# Reshaping an antibody interface on a DUF433 protein

The surface that this antibody Fv covered on its target, a DUF433 domain-containing protein, was formed by helices and adjoining loops. It mixed aromatic and aliphatic side chains with acidic residues and arginines. All structures and binding changes described here came from computation, and none was measured experimentally.

Target sequence: MDTSIEKQHVVKTPSTCGGKARIAGHRIRVQDIVLWNEEGRSPEEIVGEFPQLSLADVHAALAYYFDHRDEIDAEIRADAEL

Starting Fv: VH: EVQLVQSGAEVKKPGSSVKVSCKASGGTSNTYAISWVRQAPGQGLEWMGGIYPMYLITNYAQKFQGRVTITADESTSTAYMELSSLRSEDTAVYYCARDSFLLRSKVDASWGQGTLVTVSS VL: NFMLTQPHSVSESPGKTVTISCTRSSGSIDKGYLYWYQQRPGSAPTTVIYRGDKRPSGVPDRFSGSIDSSSNSASLTISGLKTEDEADYYCQSRDISISPQVFGGGTKLTVL

Structure prediction before any mutation:
């Protein structure tokens, strides 16, 4: 039986960002980090723009994405259609 | 073609605070930052700080840390800069400016008209 | 932290070409974060170059920007100088790892 020992970086809160996956303590969504990274921004550049984030926050968002691609891709697609 | 419109000139006494607004109209709903830049008479441009209005995430220049508060109201597309404990050397024109640093595909290069803040007794 | 160094002033005759330099003191210059602003007397700044070498709509093509990685500098070049180009010019940049954003000290261009 595995015990989680890692800090919770990614959360969902119904009243925040429409309940979409985001960085704990911030309005930055997982989809935002994914989009910036696909635009060619490294995790270090993202933290440089948002010093309130840690590298762990950014890497956790990317890890969440790879585990939940259908969810995040659908969110990115929906925002692009607006 | 984003346009940034700032609030009007203000005259303030030392020790008081000023809050300048910057309303964006036109342009895109994509991620962008609003920066606040000031210029004392006869001097160059000085970055004070900035905000990503969509995220309400701020960055401040070290010189202004503790005296400046930058906020935004996404619903009205308006950013605010409040400078407290005013001194005579804070007399300057205060500008807002917008850009999209994180999205290479975006063009965003707009400045507000400036707001003169005069601090005198 | 880094500084951006510009010449204090430059001057040149109408019709000629001027180049204004902007040298970064430490860390590599990055054209993705390099901007040039024009400020005429009594007016707000306007952006004439963004992302090192791109012009906003409405900026004449006689304005151009370039980066020289070997000297760690950026240049604003204005060809076919006109009297209305007389203004202060500022470069601005930032680092991938750090806020704040940094302005150069400004260059006063006189067209004689």
């Amino acid at each position: 039986m595995d015990t989680s020992i890692e800090k919770q970086h990614v959360v969902k809160t119904p009243s925040t960002c429409g309940g979409k996956a985001r960085i704990a303590g911030h309005r930055i969504r997982v989809q935002d980090i994914v989009l910036w990274n696909e635009e060619g921004r490294s995790p270090e550049e993202i933290v440089g723009e948002f010093p309130q984030l840690s590298l762990a926050d950014v890497h956790a968002a990317l890890a969440y994405y790879f585990d939940h691609r259908d969810e995040i891709d659908a969110e990115i697609r929906a925002d692009a259609e607006l | 073609e984003v346009q940034l419109v700032q609030s009007g000139a203000e005259v303030k006494k030392p020790g008081s605070s000023v809050k300048v607004s910057c309303k964006a109209s036109g342009g895109t709903s994509n991620t962008y930052a609003i920066s606040w830049v000031r210029q004392a008479p006869g001097q160059g441009l000085e970055w004070m700080g900035g905000i990503y209005p969509m995220y309400l995430i701020t960055n401040y220049a070290q010189k202004f840390q503790g005296r400046v508060t930058i906020t935004a109201d996404e619903s009205t597309s308006t950013a605010y800069m409040e400078l407290s404990s005013l001194r005579s050397e804070d007399t300057a024109v205060y500008y807002c400016a917008r850009d999209s640093f994180l999205l290479r595909s975006k063009v965003d290069a707009s400045w507000g008209q400036g707001t003169l803040v005069t601090v005198s007794s | 932290n880094f500084m951006l160094t510009q010449p204090h002033s430059v001057s040149e005759s109408p019709g000629k070409t001027v180049t204004i330099s902007c040298t970064r003191s430490s860390g590599s210059i990055d054209k993705g974060y390099l901007y040039w602003y024009q400020q005429r007397p009594g007016s707000a700044p306007t952006t004439v170059i963004y992302r090192g070498d791109k012009r906003p709509s409405g900026v004449p093509d006689r304005f151009s920007g370039s980066i020289d990685s070997s000297s760690n500098s950026a240049s604003l070049t204005i060809s076919g100088l006109k009297t209305e180009d007389e203004a202060d010019y500022y470069c601005q940049s930032r680092d991938i790892s750090i806020s704040p954003q940094v302005f150069g000290g400004g260059t006063k261009l006189t067209v004689l």

Binder residues are marked HC (heavy chain) or LC (light chain), and unmarked residues belong to the target. Numbering runs sequentially along each chain. Each variant was built on the template, meaning the best design so far, and compared with it.

## The heavy-chain loops and the acidic helices

The first variant combined HC R104->K with LC I96->D and was predicted to be strongly deleterious. In CDR-H3, HC R104 had made a backbone hydrogen bond to E39 and rested against R41, while LC I96 in CDR-L3 had touched E45. The variant could not be placed reliably on the target, so its contacts offered no explanation, and neither change could be blamed alone.

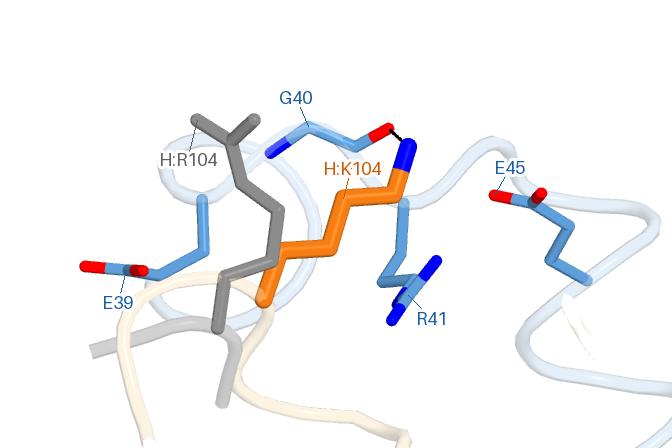
HC R104->K near target E39, R41 and E45, with the old side chain in gray, the new one in orange and target residues in blue. The close-ups each come from a single predicted structure, whose polar contacts are dashed; the text follows the consensus of the predictions, so the two can differ.

Pairing HC Y52->I with HC L103->P was also predicted to be highly deleterious. The tyrosine, in CDR-H2, had hydrogen-bonded to E49 and lain against E49 and F50, and the CDR-H3 leucine had touched L35. No dependable binding geometry emerged. Isoleucine lacks the ring and hydroxyl, and proline restricts the backbone, so either could have been responsible.

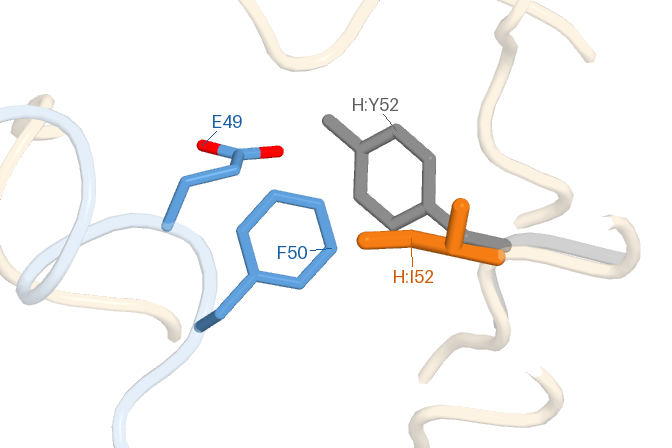
HC Y52->I beside target E49 and F50, with the variant overlaid on the template's pose.

For HC T31->V with HC Y55->D, the predicted effect was severely deleterious. HC T31 in CDR-H1 had touched W36. HC Y55 in CDR-H2 had nestled among R27, I28, D32, W36 and F50, hydrogen-bonding to D32. The new complex was too uncertain to read. Exchanging a large ring for a negative charge near D32 was a plausible cause, although the valine may have contributed.

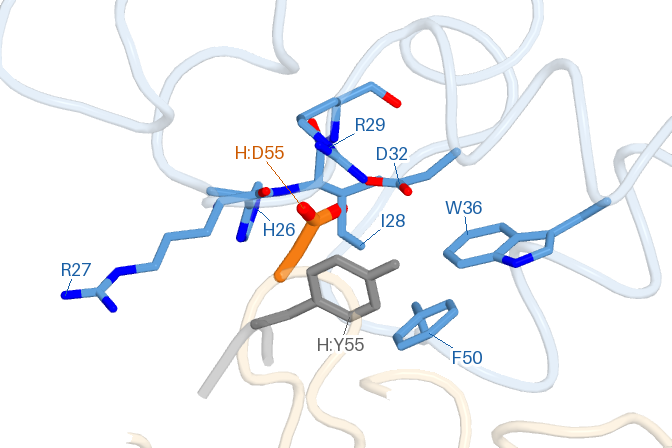
HC Y55->D among target R27, I28, D32, W36 and F50, overlaid on the template's pose.

## CDR-H2, from target R27 to E49

On its own, HC L56->P was predicted to be strongly deleterious. The leucine had leaned on R27, and the proline variant found no convincing fit. Because proline removes a backbone amide hydrogen and limits rotation, it may have distorted the loop beside HC Y55.

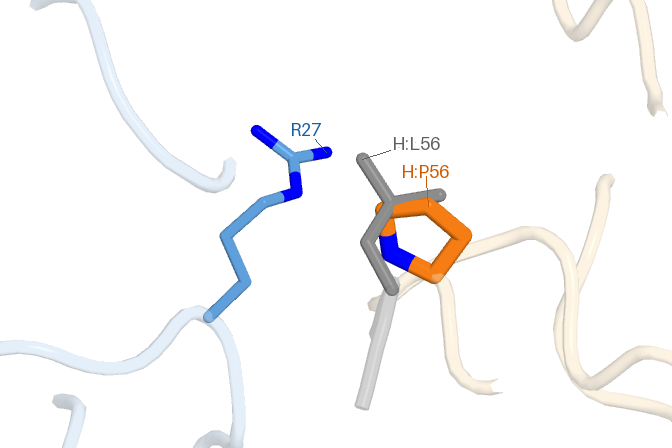
HC L56->P next to target R27.

HC Y55->L likewise gave a sharply deleterious prediction. The tyrosine's broad set of contacts gave way to an uncertain placement. Leucine is hydrophobic but offers neither a flat ring to W36 and F50 nor a hydroxyl to D32, which suggested that hydrophobicity alone was insufficient here.

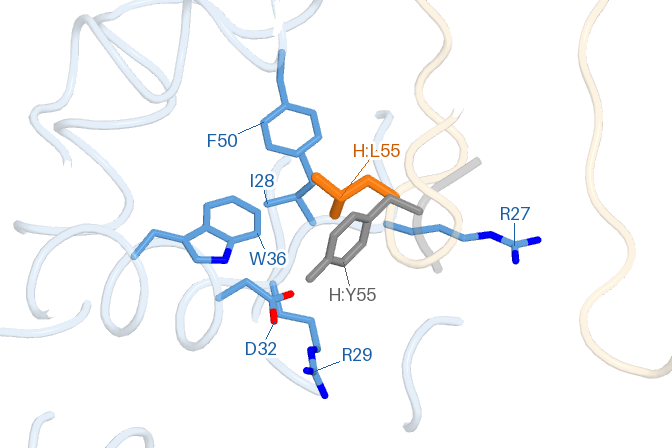
HC Y55->L amid target R27, I28, D32, W36 and F50, overlaid on the template's pose.

Further along CDR-H2, HC N59->Y was predicted to be beneficial. The asparagine had only grazed E49, P51 and Q52, whereas tyrosine hydrogen-bonded to the backbone of E49. The longer side chain probably bridged a gap that asparagine could not. This variant became the template.

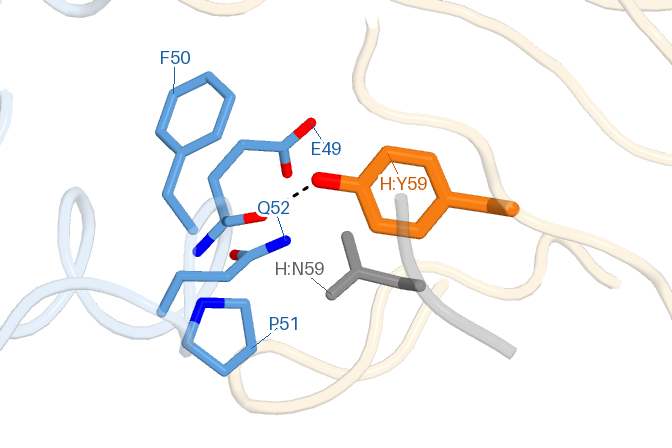
HC N59->Y alongside target E49, F50, P51 and Q52.

## CDR-H3 and CDR-L3 around target E49

The prediction for HC L102->D was neutral. This CDR-H3 leucine had contacted W36, R41, E49 and F50, while the aspartate sat near the like charge of E39. HC L103 also lost its contact with L35, and HC S105 its hydrogen bonds to E39. However, HC F101 gained packing against W36, R41 and I46, which may have compensated. The template kept its leucine.

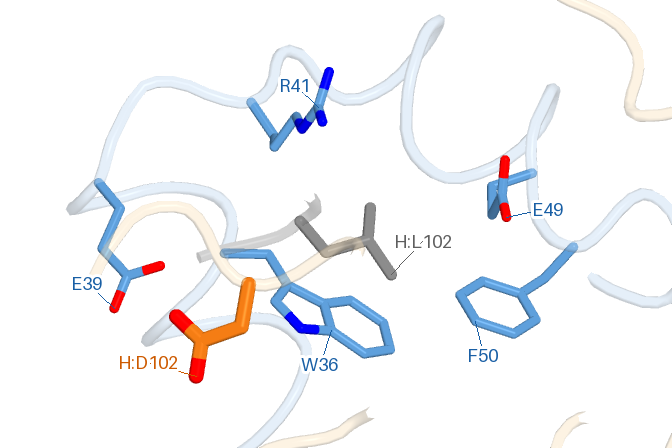
HC L102->D with target W36, E39, R41, E49 and F50.

In CDR-L3, LC Q101->R was predicted to be beneficial. Glutamine had made no lasting contact, but arginine formed a salt bridge with E49. Elsewhere, HC F101 gained contact with R41, and LC Y33 a hydrogen bond to the E45 backbone. These gains apparently outweighed the costs: HC D99 came near the like-charged E49, HC T31 left W36, and HC L102 left E49 and F50. The change was carried forward.

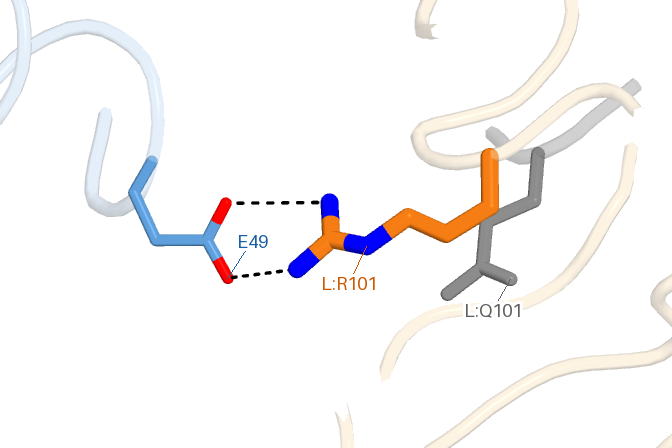
LC Q101->R and target E49.

Nearby, LC R94->H had a deleterious predicted effect. This arginine, paired with E49 in the starting design, by now lay against G48 and hydrogen-bonded to its backbone. Histidine instead touched and hydrogen-bonded to E49, while the backbone bond from LC G32 to R41 and the contact of HC I57 with Q52 disappeared. Arginine's reach may have helped seat the surrounding loops, and it was retained.

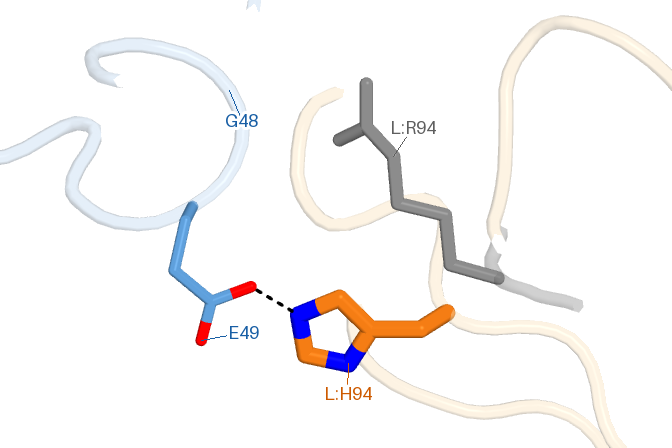
LC R94->H beside target G48 and E49.

## Target R27 and the edge of CDR-L3

Together, HC L56->E and LC I96->D were predicted to be beneficial. HC L56 had no persistent contact in this template, whereas glutamate lay against R27 and formed a salt bridge with it. LC I96 had merely brushed G48, and aspartate found no regular partner. LC Y33 also gained packing against E49. The salt bridge was the most evident explanation, but neither change was tested alone. Both entered the template.

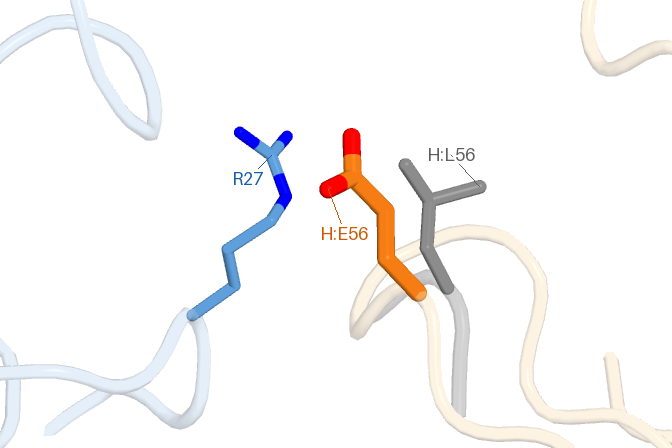
HC L56->E next to target R27.

LC I98->T was predicted to be neutral. Neither side chain at this CDR-L3 position engaged the target consistently, so the added polarity probably had little to act on. The template was unchanged.

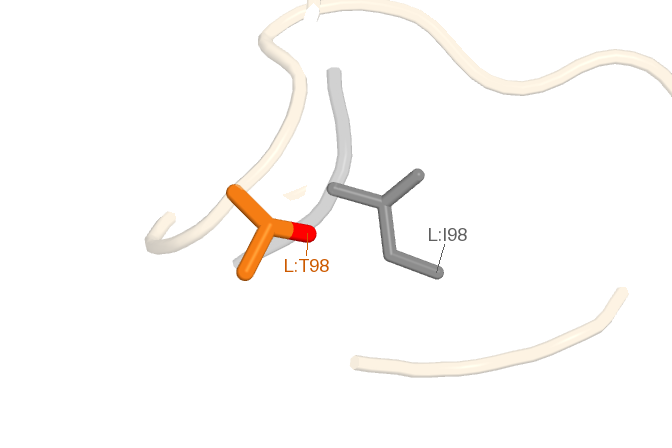
LC I98->T, with no target residue close enough to be drawn.

## Polar contacts across both chains

A variant carrying HC Y59->F and LC D30->E was predicted to be strongly deleterious. Phenylalanine lacked the hydroxyl that had bonded to the E49 backbone. In CDR-L1, the aspartate had been near the like-charged E45. Neither new residue held a target contact, and the binder shifted: HC F101 lost W36 and F50, while HC L102 and HC L103 gained packing. The missing hydrogen bond may have been an anchor, though the two changes could not be separated. Neither was kept.

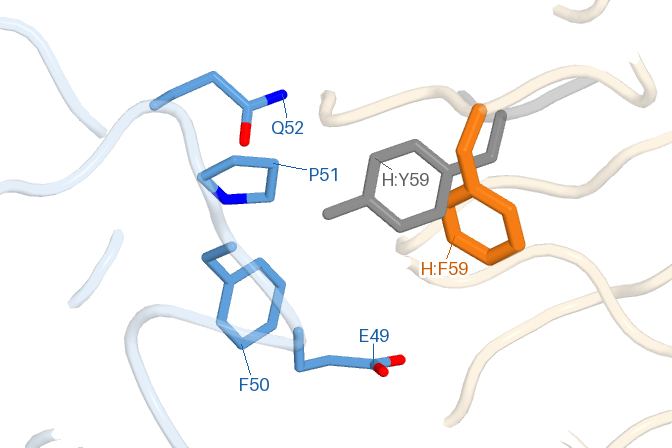
HC Y59->F near target E49, F50, P51 and Q52.

Tested alone, HC R104->K drew a neutral prediction and was not adopted. Arginine and lysine both lay against E39 and formed a salt bridge with it, so either positive side chain seemed adequate. Both changes from the first variant had thus been tolerated in later templates, and here they coexisted. The effect of a change evidently depended on the rest of the interface.

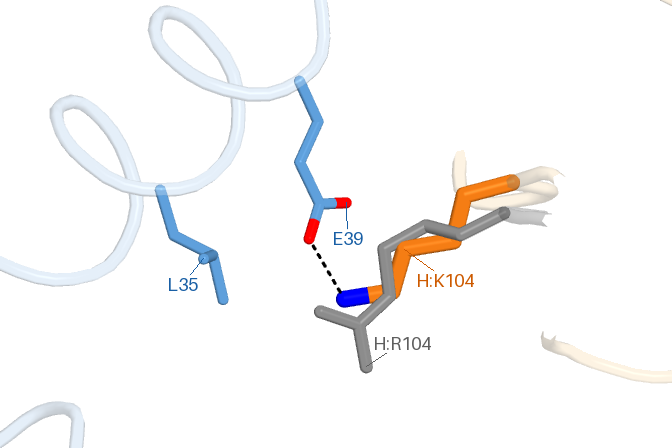
HC R104->K with target L35 and E39.

Combining HC Y55->E with LC R51->Q was predicted to be highly deleterious, and the template stood. The tyrosine had still occupied its site by D32 and W36. LC R51, in CDR-L2, had hydrogen-bonded to the E39 backbone and rested on R41 despite their shared charge. No trustworthy complex was obtained. Either loss could have mattered, but every variant that replaced HC Y55 had fared very poorly.

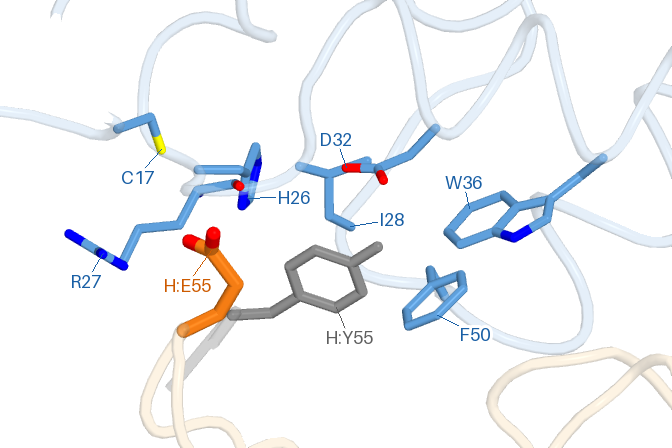
HC Y55->E among target R27, I28, D32, W36 and F50, overlaid on the template's pose.

In CDR-L1, LC Y33->F was predicted to be neutral. Phenylalanine preserved the packing against E45 and E49 but gave up the hydrogen bonds to their backbones. The ring therefore appeared to matter more than the hydroxyl. The template kept tyrosine.

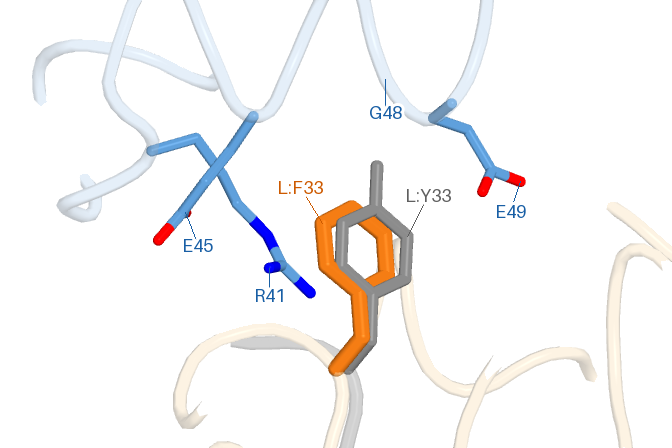
LC Y33->F beside target R41, E45, G48 and E49.

## The whole interface

The best design carried HC L56->E, HC N59->Y, LC I96->D and LC Q101->R. Relative to the start, this set was predicted to be strongly beneficial, and the interface was modelled with confidence.

Final Fv: VH: EVQLVQSGAEVKKPGSSVKVSCKASGGTSNTYAISWVRQAPGQGLEWMGGIYPMYEITYYAQKFQGRVTITADESTSTAYMELSSLRSEDTAVYYCARDSFLLRSKVDASWGQGTLVTVSS VL: NFMLTQPHSVSESPGKTVTISCTRSSGSIDKGYLYWYQQRPGSAPTTVIYRGDKRPSGVPDRFSGSIDSSSNSASLTISGLKTEDEADYYCQSRDDSISPRVFGGGTKLTVL

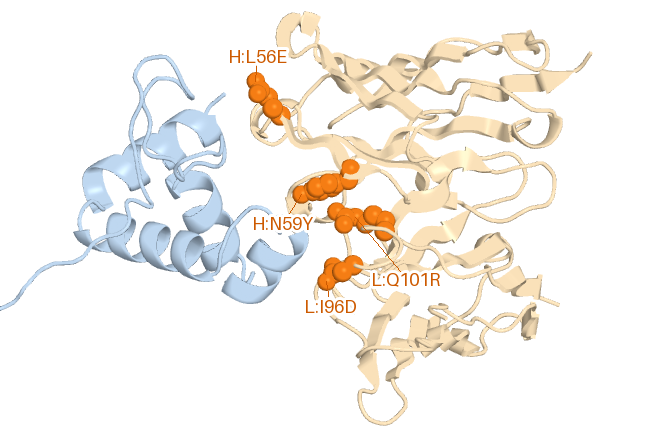
The final complex, with the target in pale blue, the binder in pale orange and side chains that differ from the start as orange spheres.

The predictions favored a tyrosine at HC 55, with its ring among R27, I28, W36 and F50 and a hydrogen bond to D32. They also favored surrounding E49 with partners: hydrogen bonds from HC Y52 and HC Y59, a salt bridge from LC R101, and LC R94 on neighboring G48. HC F101 supplied broad aromatic packing, though it was never varied. Complementary charges suited the flanks, with glutamate at HC 56 facing R27 (tested only alongside LC D96) and arginine or lysine at HC 104 facing E39. Tyrosine or phenylalanine served at LC 33, and HC 102 and LC 98 tolerated the polar replacements tried.

The predictions argued against leucine at HC 55, proline at HC 56 and histidine at LC 94. On the less direct evidence of paired changes, they also disfavored acids at HC 55, proline at HC 103, and giving up HC Y52, HC Y59 or LC R51.